Engineer: A phenylalanine on a helix, flanked by acidic residues, marks this site on the DUF4351 domain-containing protein from Cyanophyceae.

The target sequence is: MNYLFDASFREDIMKESVIYQDILQQGRQQESLLLVTRLIKKRFGEVEPILIDRVSVLSVEELEALIEALFDMLDVADLVTWLQDQ

The starting design, a 70-residue minibinder, is: NIIKKIKKKMIKKILKLMRQAKFQYSYKKKMAEKKEKKGFKEIAKTLREKAEPFGDHHQFLLDMLLDLFN

Folding the sequences together gives this model.
């Protein structure tokens, strides 16, 4: 086995895998956060920045659940309650 | 309410499709950047061209999602 060739080939695969994983993690969270923020503003208008800050630290799974919950929320108090239960 | 239930199912499906389209767009754009830095400009151009339909699809899905919240 050509050790130098195998090491170079493995390093290239690892770099592409790191890029792939980075896109998966950052893309999902960033996408969900931007969408949730836009939906909150559309539904409730401008909300207190502290609420946006609290939303911004949610996991991607929590953000996706919030998108679905937003559909049923009537006012910003429902958002506060939802966030407190997380 | 059956209409609300249907809309919730559509939201879940649209979110999944948006994630898939965004991933394809972002991956191809990032790879094009990497290939261009290595001097492979024609490969980079092809990757950017192949990425654009996924960006368009993502925008279309986003517009559909926003309409469901109106």
């Amino acid at each position: 086995m050509n050790y130098l060739f195998d090491a170079s080939f493995r390093e290239d695969i690892m770099k592409e895998s790191v890029i792939y994983q980075d896109i998966l993690q950052q893309g999902r969270q960033q996408e969900s956060l931007l969408l949730v923020t836009r939906l909150i503003k559309k539904r409730f208008g401008e909300v207190e920045p502290i609420l946006i800050d609290r939303v911004s630290v949610l996991s991607v799974e929590e953000l996706e659940a919030l998108i679905e919950a937003l559909f049923d929320m009537l006012d910003v108090a429902d958002l506060v309650t939802w966030l407190q239960d997380q | 309410n059956i209409i609300k239930k249907i809309k919730k199912k559509m939201i879940k499906k649209i979110l999944k499709l948006m994630r898939q389209a965004k991933f394809q767009y972002s991956y191809k754009k990032k790879m094009a950047e990497k290939k261009e830095k290595k001097g492979f400009k024609e490969i980079a151009k092809t990757l950017r061209e192949k990425a654009e339909p996924f960006g368009d699809h993502h925008q279309f899905l986003l517009d559909m999602l926003l309409d469901l919240f109106n």

How do they meet?

Analyst: All the structures and outcomes here are computed predictions, with no experimental check. That phenylalanine is target F71, met by K4, K7, K8 and I11 from the binder's first helix and F69 from its terminal loop. Further along the first helix, binder F23 and Y27 cover target Y20 and I23, while the second helix lies against target E31 and L35. Each mutant is compared with the reference, meaning the best design so far.

Engineer: What does L66F do in the binder's second helix?

Analyst: It ranks about the same, so leucine stays. The leucine only grazes target R38, L39 and K42, whereas the larger ring rests against target L35, R38 and L39. Elsewhere, binder F23 and Y27 lose their packing against target I23, which may offset the gain.

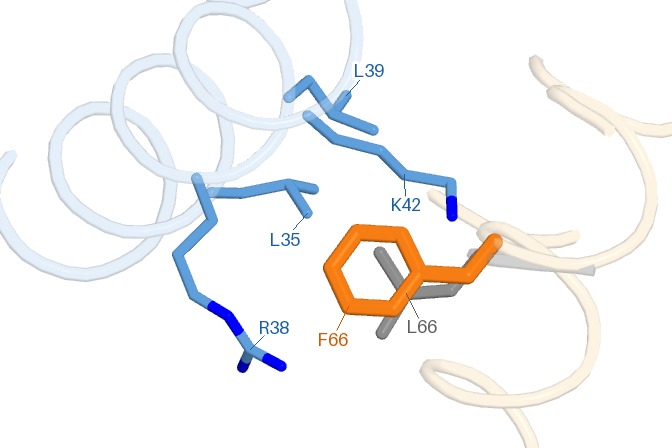
L66F beside target L35, R38, L39 and K42, with the old side chain gray, the new one orange and target residues blue. These views use one predicted model apiece and draw its polar contacts as dashes; the text counts only contacts that most of the models share.

Engineer: And M18I, in the first helix?

Analyst: The ranking hardly moves, and the reference stands. Methionine lightly brushes target E31 and L35, while isoleucine sits more closely against E31. Both are hydrophobic and similar in size, which probably makes them interchangeable here.

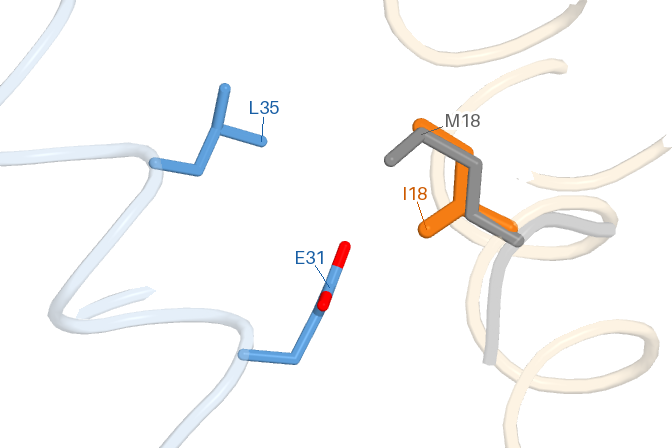
M18I with target E31 and L35.

Engineer: What about M31I with K34L, further along that helix?

Analyst: This mutant ranks better and becomes the reference. The methionine scarcely reaches target E16, but isoleucine packs against both E16 and I19. Leucine likewise turns the lysine's glancing contact with target I19 into real packing. Branched hydrophobic side chains plausibly cover that nonpolar spot more fully, though neither replacement can be credited alone.

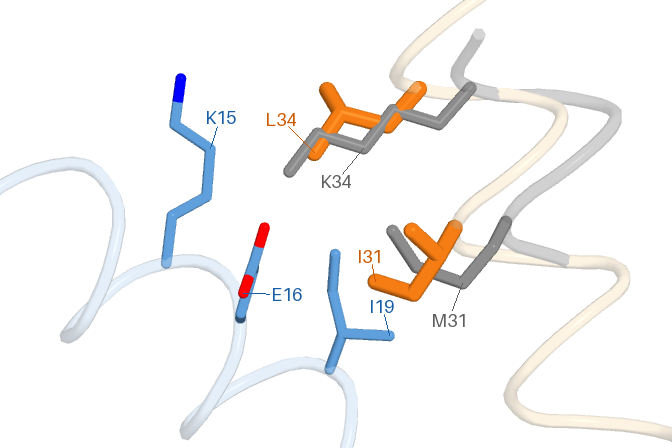
M31I and K34L near target K15, E16 and I19.

Engineer: How does I11T fare, earlier in the same helix?

Analyst: It ranks better and is carried forward. Isoleucine presses on target F71, whereas the smaller threonine only skims I67, E68 and F71. The gains appear elsewhere: binder K4 hydrogen-bonds to the backbone of target F71, binder L68 meets that same residue, and binder L15 reaches target E64. In this reference, less bulk may let the neighbours settle closer.

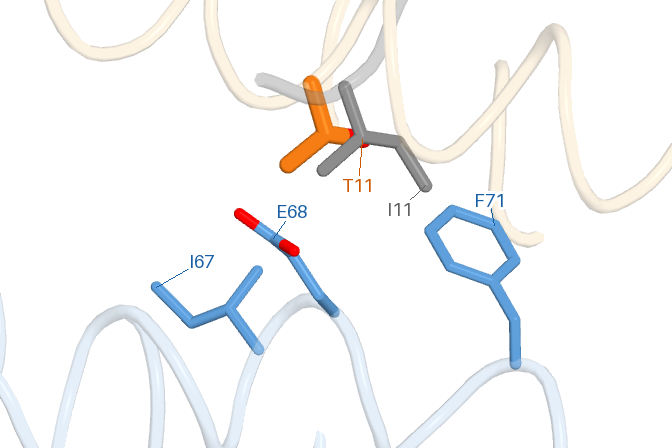
I11T with target I67, E68 and F71.

Engineer: What happens with F69L in the terminal loop?

Analyst: The mutant ranks worse, so phenylalanine remains. The ring lies against target L39, I67 and F71. Leucine keeps L39 and F71 and adds R43 and L70, but gives up I67. Binder L65 gains target L39, while binder L15 and H58 lose packing against target E64 and E31, respectively. The cost may come from this wider rearrangement as much as from losing the ring.

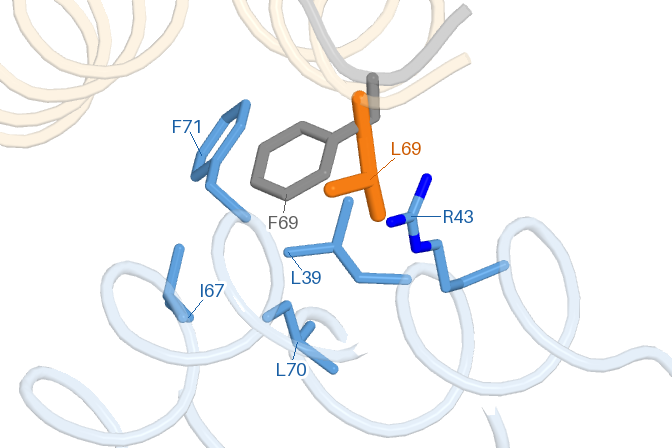
F69L among target L39, R43, I67, L70 and F71.

Engineer: And H58Y, in the second helix?

Analyst: It comes out level with the reference and is not kept. Histidine and tyrosine both lie against target E31 and hydrogen-bond to it. Either ring, with its hydrogen-bond donor, seems able to serve that carboxylate.

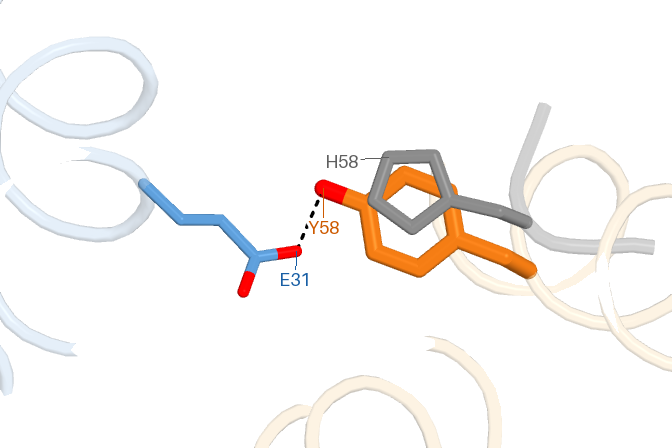
H58Y beside target E31.

Engineer: How about T11K together with K22H, both in the first helix?

Analyst: That pair ranks far worse and is dropped. In the reference, binder T11 lightly touches target I67, E68 and F71, and binder K22 just reaches target E31. The mutant cannot be placed reliably, so there are no new contacts to read. A long, charged lysine might fit poorly beside the hydrophobic I67 and F71, but its effect cannot be separated from the histidine's.

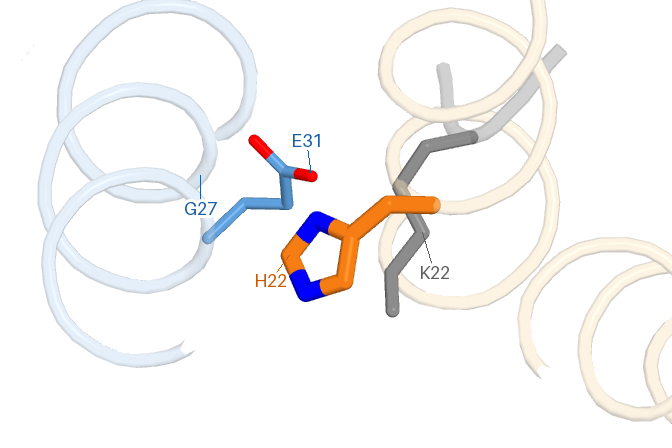
K22H near target G27 and E31.

Engineer: What comes of K7R with M18F, on that same helix?

Analyst: They rank far worse, and neither is retained. Arginine rests on target F71 as lysine does, and phenylalanine presses against target E31, which methionine only brushes. Other contacts shift both ways: binder K12 gains a salt bridge to target E68, for example, while binder L15 and H58 lose packing against target E64 and E31. The rigid ring may be awkward at position 18, but the contacts do not clearly explain so large a fall, and either replacement could contribute.

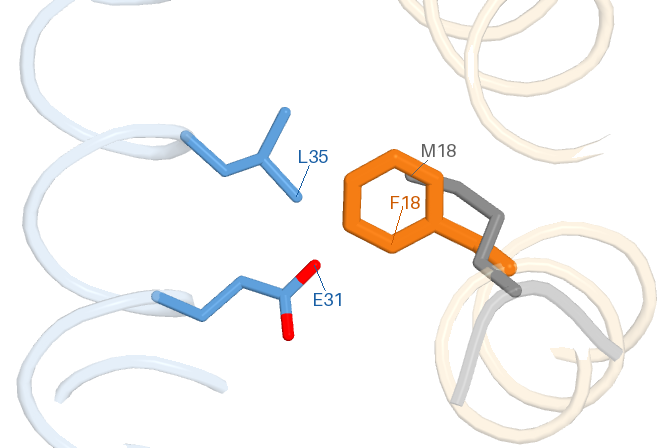
M18F with target E31 and L35.

Engineer: What does L65A do in the second helix?

Analyst: It ranks far better, giving a new reference. Leucine sits against target L35, whereas alanine hardly reaches L35 or L39. Meanwhile binder L15 moves from target E64 and I67 to E31 and S32, and binder T11 closes onto target F71 as binder L68 leaves it. The likely reading is that leucine's bulk keeps the helices from seating well, so even a hydrophobic contact can be worth giving up.

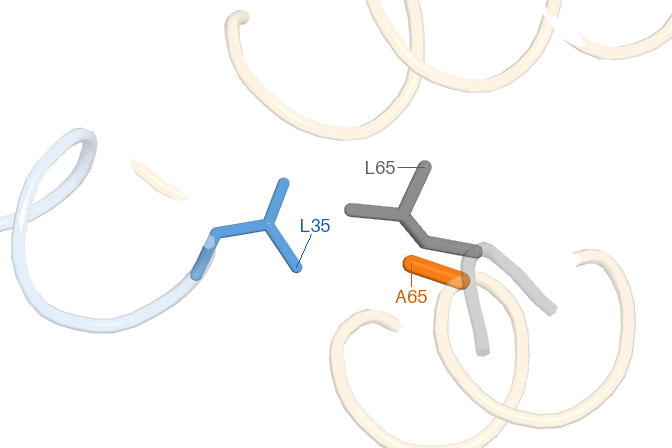
L65A beside target L35.

Engineer: And D67S, two residues along?

Analyst: There is no real change in rank, so aspartate stays. Both side chains make only marginal contact with target K42. The negative charge appears to contribute little, despite the nearby lysine.

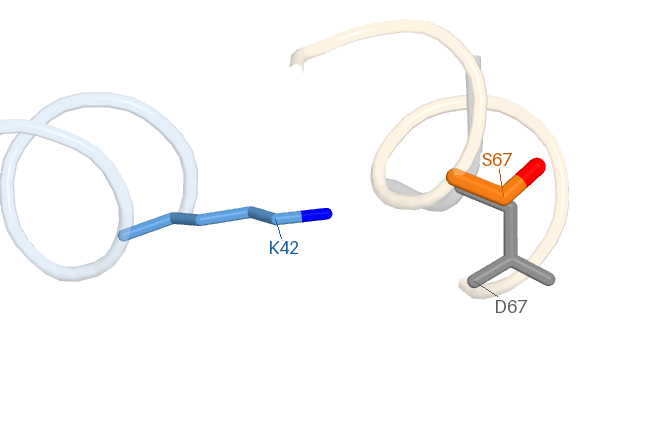
D67S near target K42.

Engineer: What if T11I restores the starting residue in the first helix?

Analyst: It ranks about the same, and threonine is retained. Threonine packs against target F71, while isoleucine also reaches L35, L39 and I67, and binder F69 loses its contact with target K42. Threonine's earlier advantage therefore seems to depend on its surroundings. With alanine at binder position 65, there may be room for either residue.

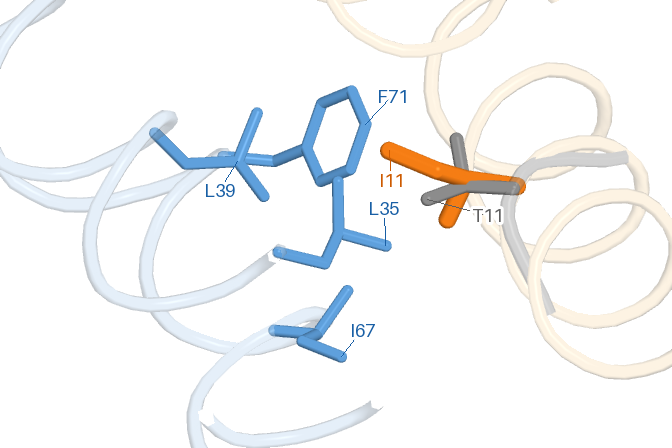
T11I among target L35, L39, I67 and F71.

Engineer: How does M18K fare in that helix?

Analyst: It ranks far worse and is discarded. Methionine lies loosely beside target E31, L34 and L35, and with lysine there is no dependable arrangement of the complex. Although E31 offers an opposite charge, the two leucines make this a partly greasy spot, where burying a charged group is probably costly. That fits the earlier tolerance of isoleucine.

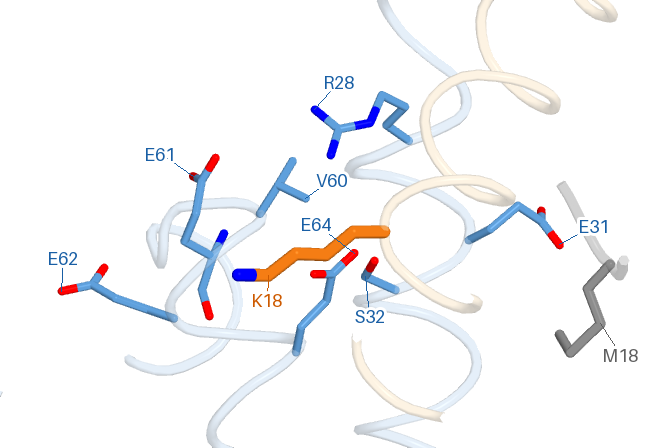
M18K laid onto the reference pose, with target R28, E31, S32, V60, E61, E62 and E64.

Engineer: What about K8R with F23R, also in the first helix?

Analyst: Together they leave the ranking essentially unchanged, and neither is adopted. Binder R8 keeps the lysine's packing against target E68 and F71 and its salt bridge to D72, adding a hydrogen bond to the E68 backbone. Binder R23 holds target I23 and L24, presumably through its aliphatic stem, but loses the phenylalanine's contact with Y20. The replacements could each be neutral or could cancel.

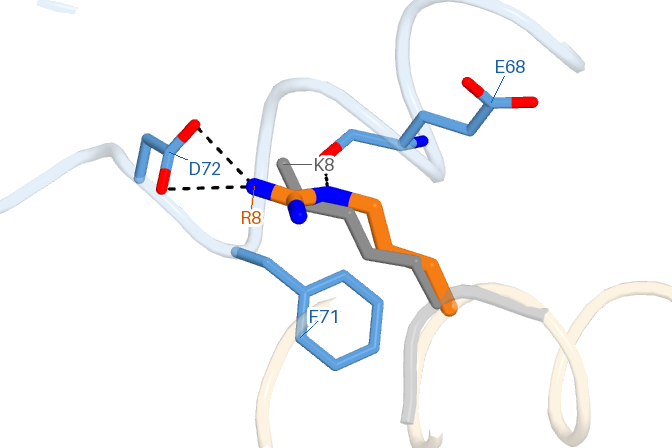
K8R with target E68, F71 and D72.

Engineer: What does the loop replacement F69L do in the present reference?

Analyst: This time it ranks about level, though phenylalanine stays. Leucine preserves the ring's contacts with target L39, K42, R43 and F71, losing only L70. Binder L66 gains target L39, and binder D67 forms a salt bridge with target K42. These may compensate, which suggests that the need for a ring depends on how the rest of the binder sits.

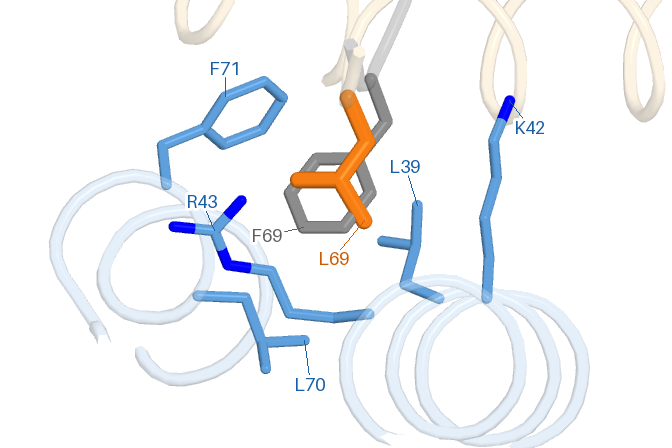
F69L among target L39, K42, R43, L70 and F71.

Engineer: And F69D at the same position?

Analyst: The mutant ranks far worse and is set aside. Phenylalanine fills a patch formed by target L39, K42, R43, L70 and F71, while the aspartate version has no trustworthy placement. K42 and R43 might look inviting for an acid, but a short, charged side chain probably cannot replace the nonpolar cover that phenylalanine or leucine provides.

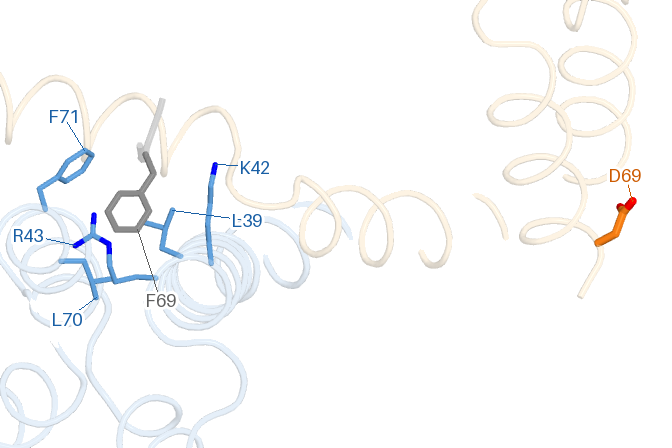
F69D laid onto the reference pose, with target L39, K42, R43, L70 and F71.

Engineer: How about K4R, near the start of the first helix?

Analyst: The rank holds steady, and lysine is kept. Either residue leans on target F71 and forms a salt bridge with D72, as suits a long stem with a positive tip. Binder L15 loses its contact with target S32, at no evident cost.

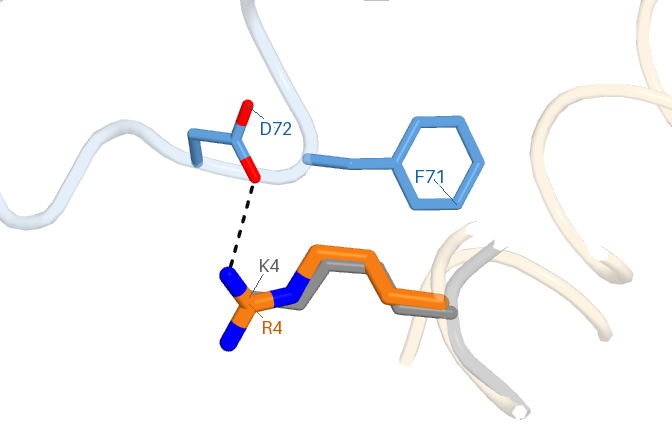
K4R beside target F71 and D72.

Engineer: And K35R, toward the other end of that helix?

Analyst: It ranks neither better nor worse, leaving the reference in place. Arginine reproduces the lysine's salt bridge to target E16, while binder L34 loses its packing against target I19. Either positive side chain appears adequate.

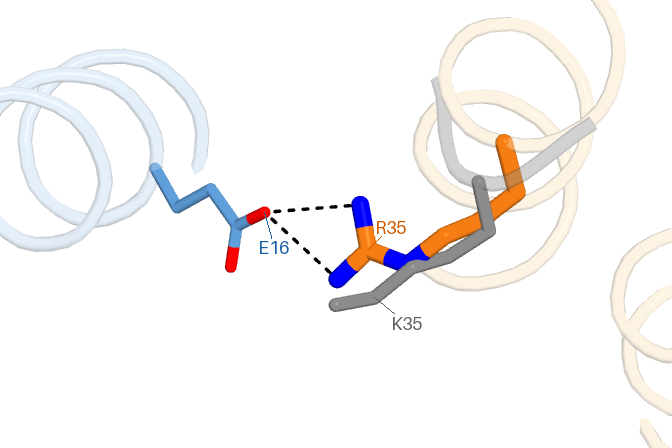
K35R beside target E16.

Engineer: Which design is best overall?

Analyst: The one carrying I11T, M31I, K34L and L65A. It ranks far better than the start, and its interface is predicted with confidence.

Its sequence is: NIIKKIKKKMTKKILKLMRQAKFQYSYKKKIAELKEKKGFKEIAKTLREKAEPFGDHHQFLLDMALDLFN

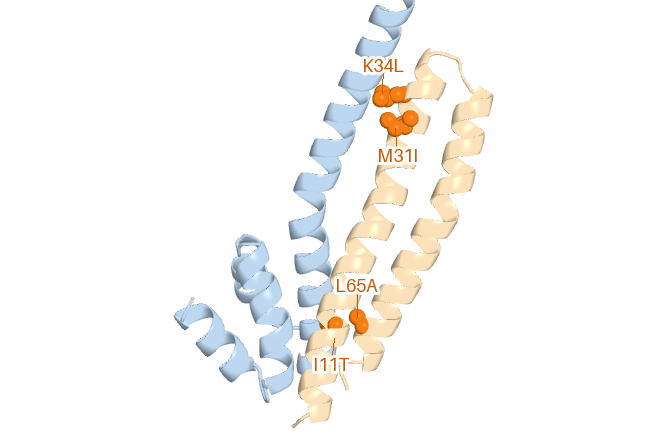
The whole final complex, with the target pale blue, the binder pale orange and side chains that differ from the start as orange spheres.

Engineer: What does this target want from a binder?

Analyst: The predictions favor enclosing target F71 with long, positive side chains at binder positions 4, 7 and 8, with 4 and 8 also pairing with target D72. Binder position 69 needs a sizeable hydrophobic residue, and phenylalanine is more dependable than leucine. The largest gain comes from a small residue, alanine, at position 65 opposite target L35. Threonine is favored at 11, although isoleucine matches it once that alanine is present.

Further along, binder F23 and Y27 cover the patch around target Y20 and I23, and hydrophobic residues at 31 and 34 are favored as a pair near target E16 and I19. Binder K35 and K38 pair with target E16 and D12, and binder R19 with target E64. Binder L15 packs against target E31, S32 and L35, while histidine or tyrosine at 58 hydrogen-bonds to E31.

The predictions argue against aspartate at binder position 69, lysine at 18, and the combinations T11K with K22H and K7R with M18F. They favor leaving the helices room to settle, since added contacts alone often bring no better rank.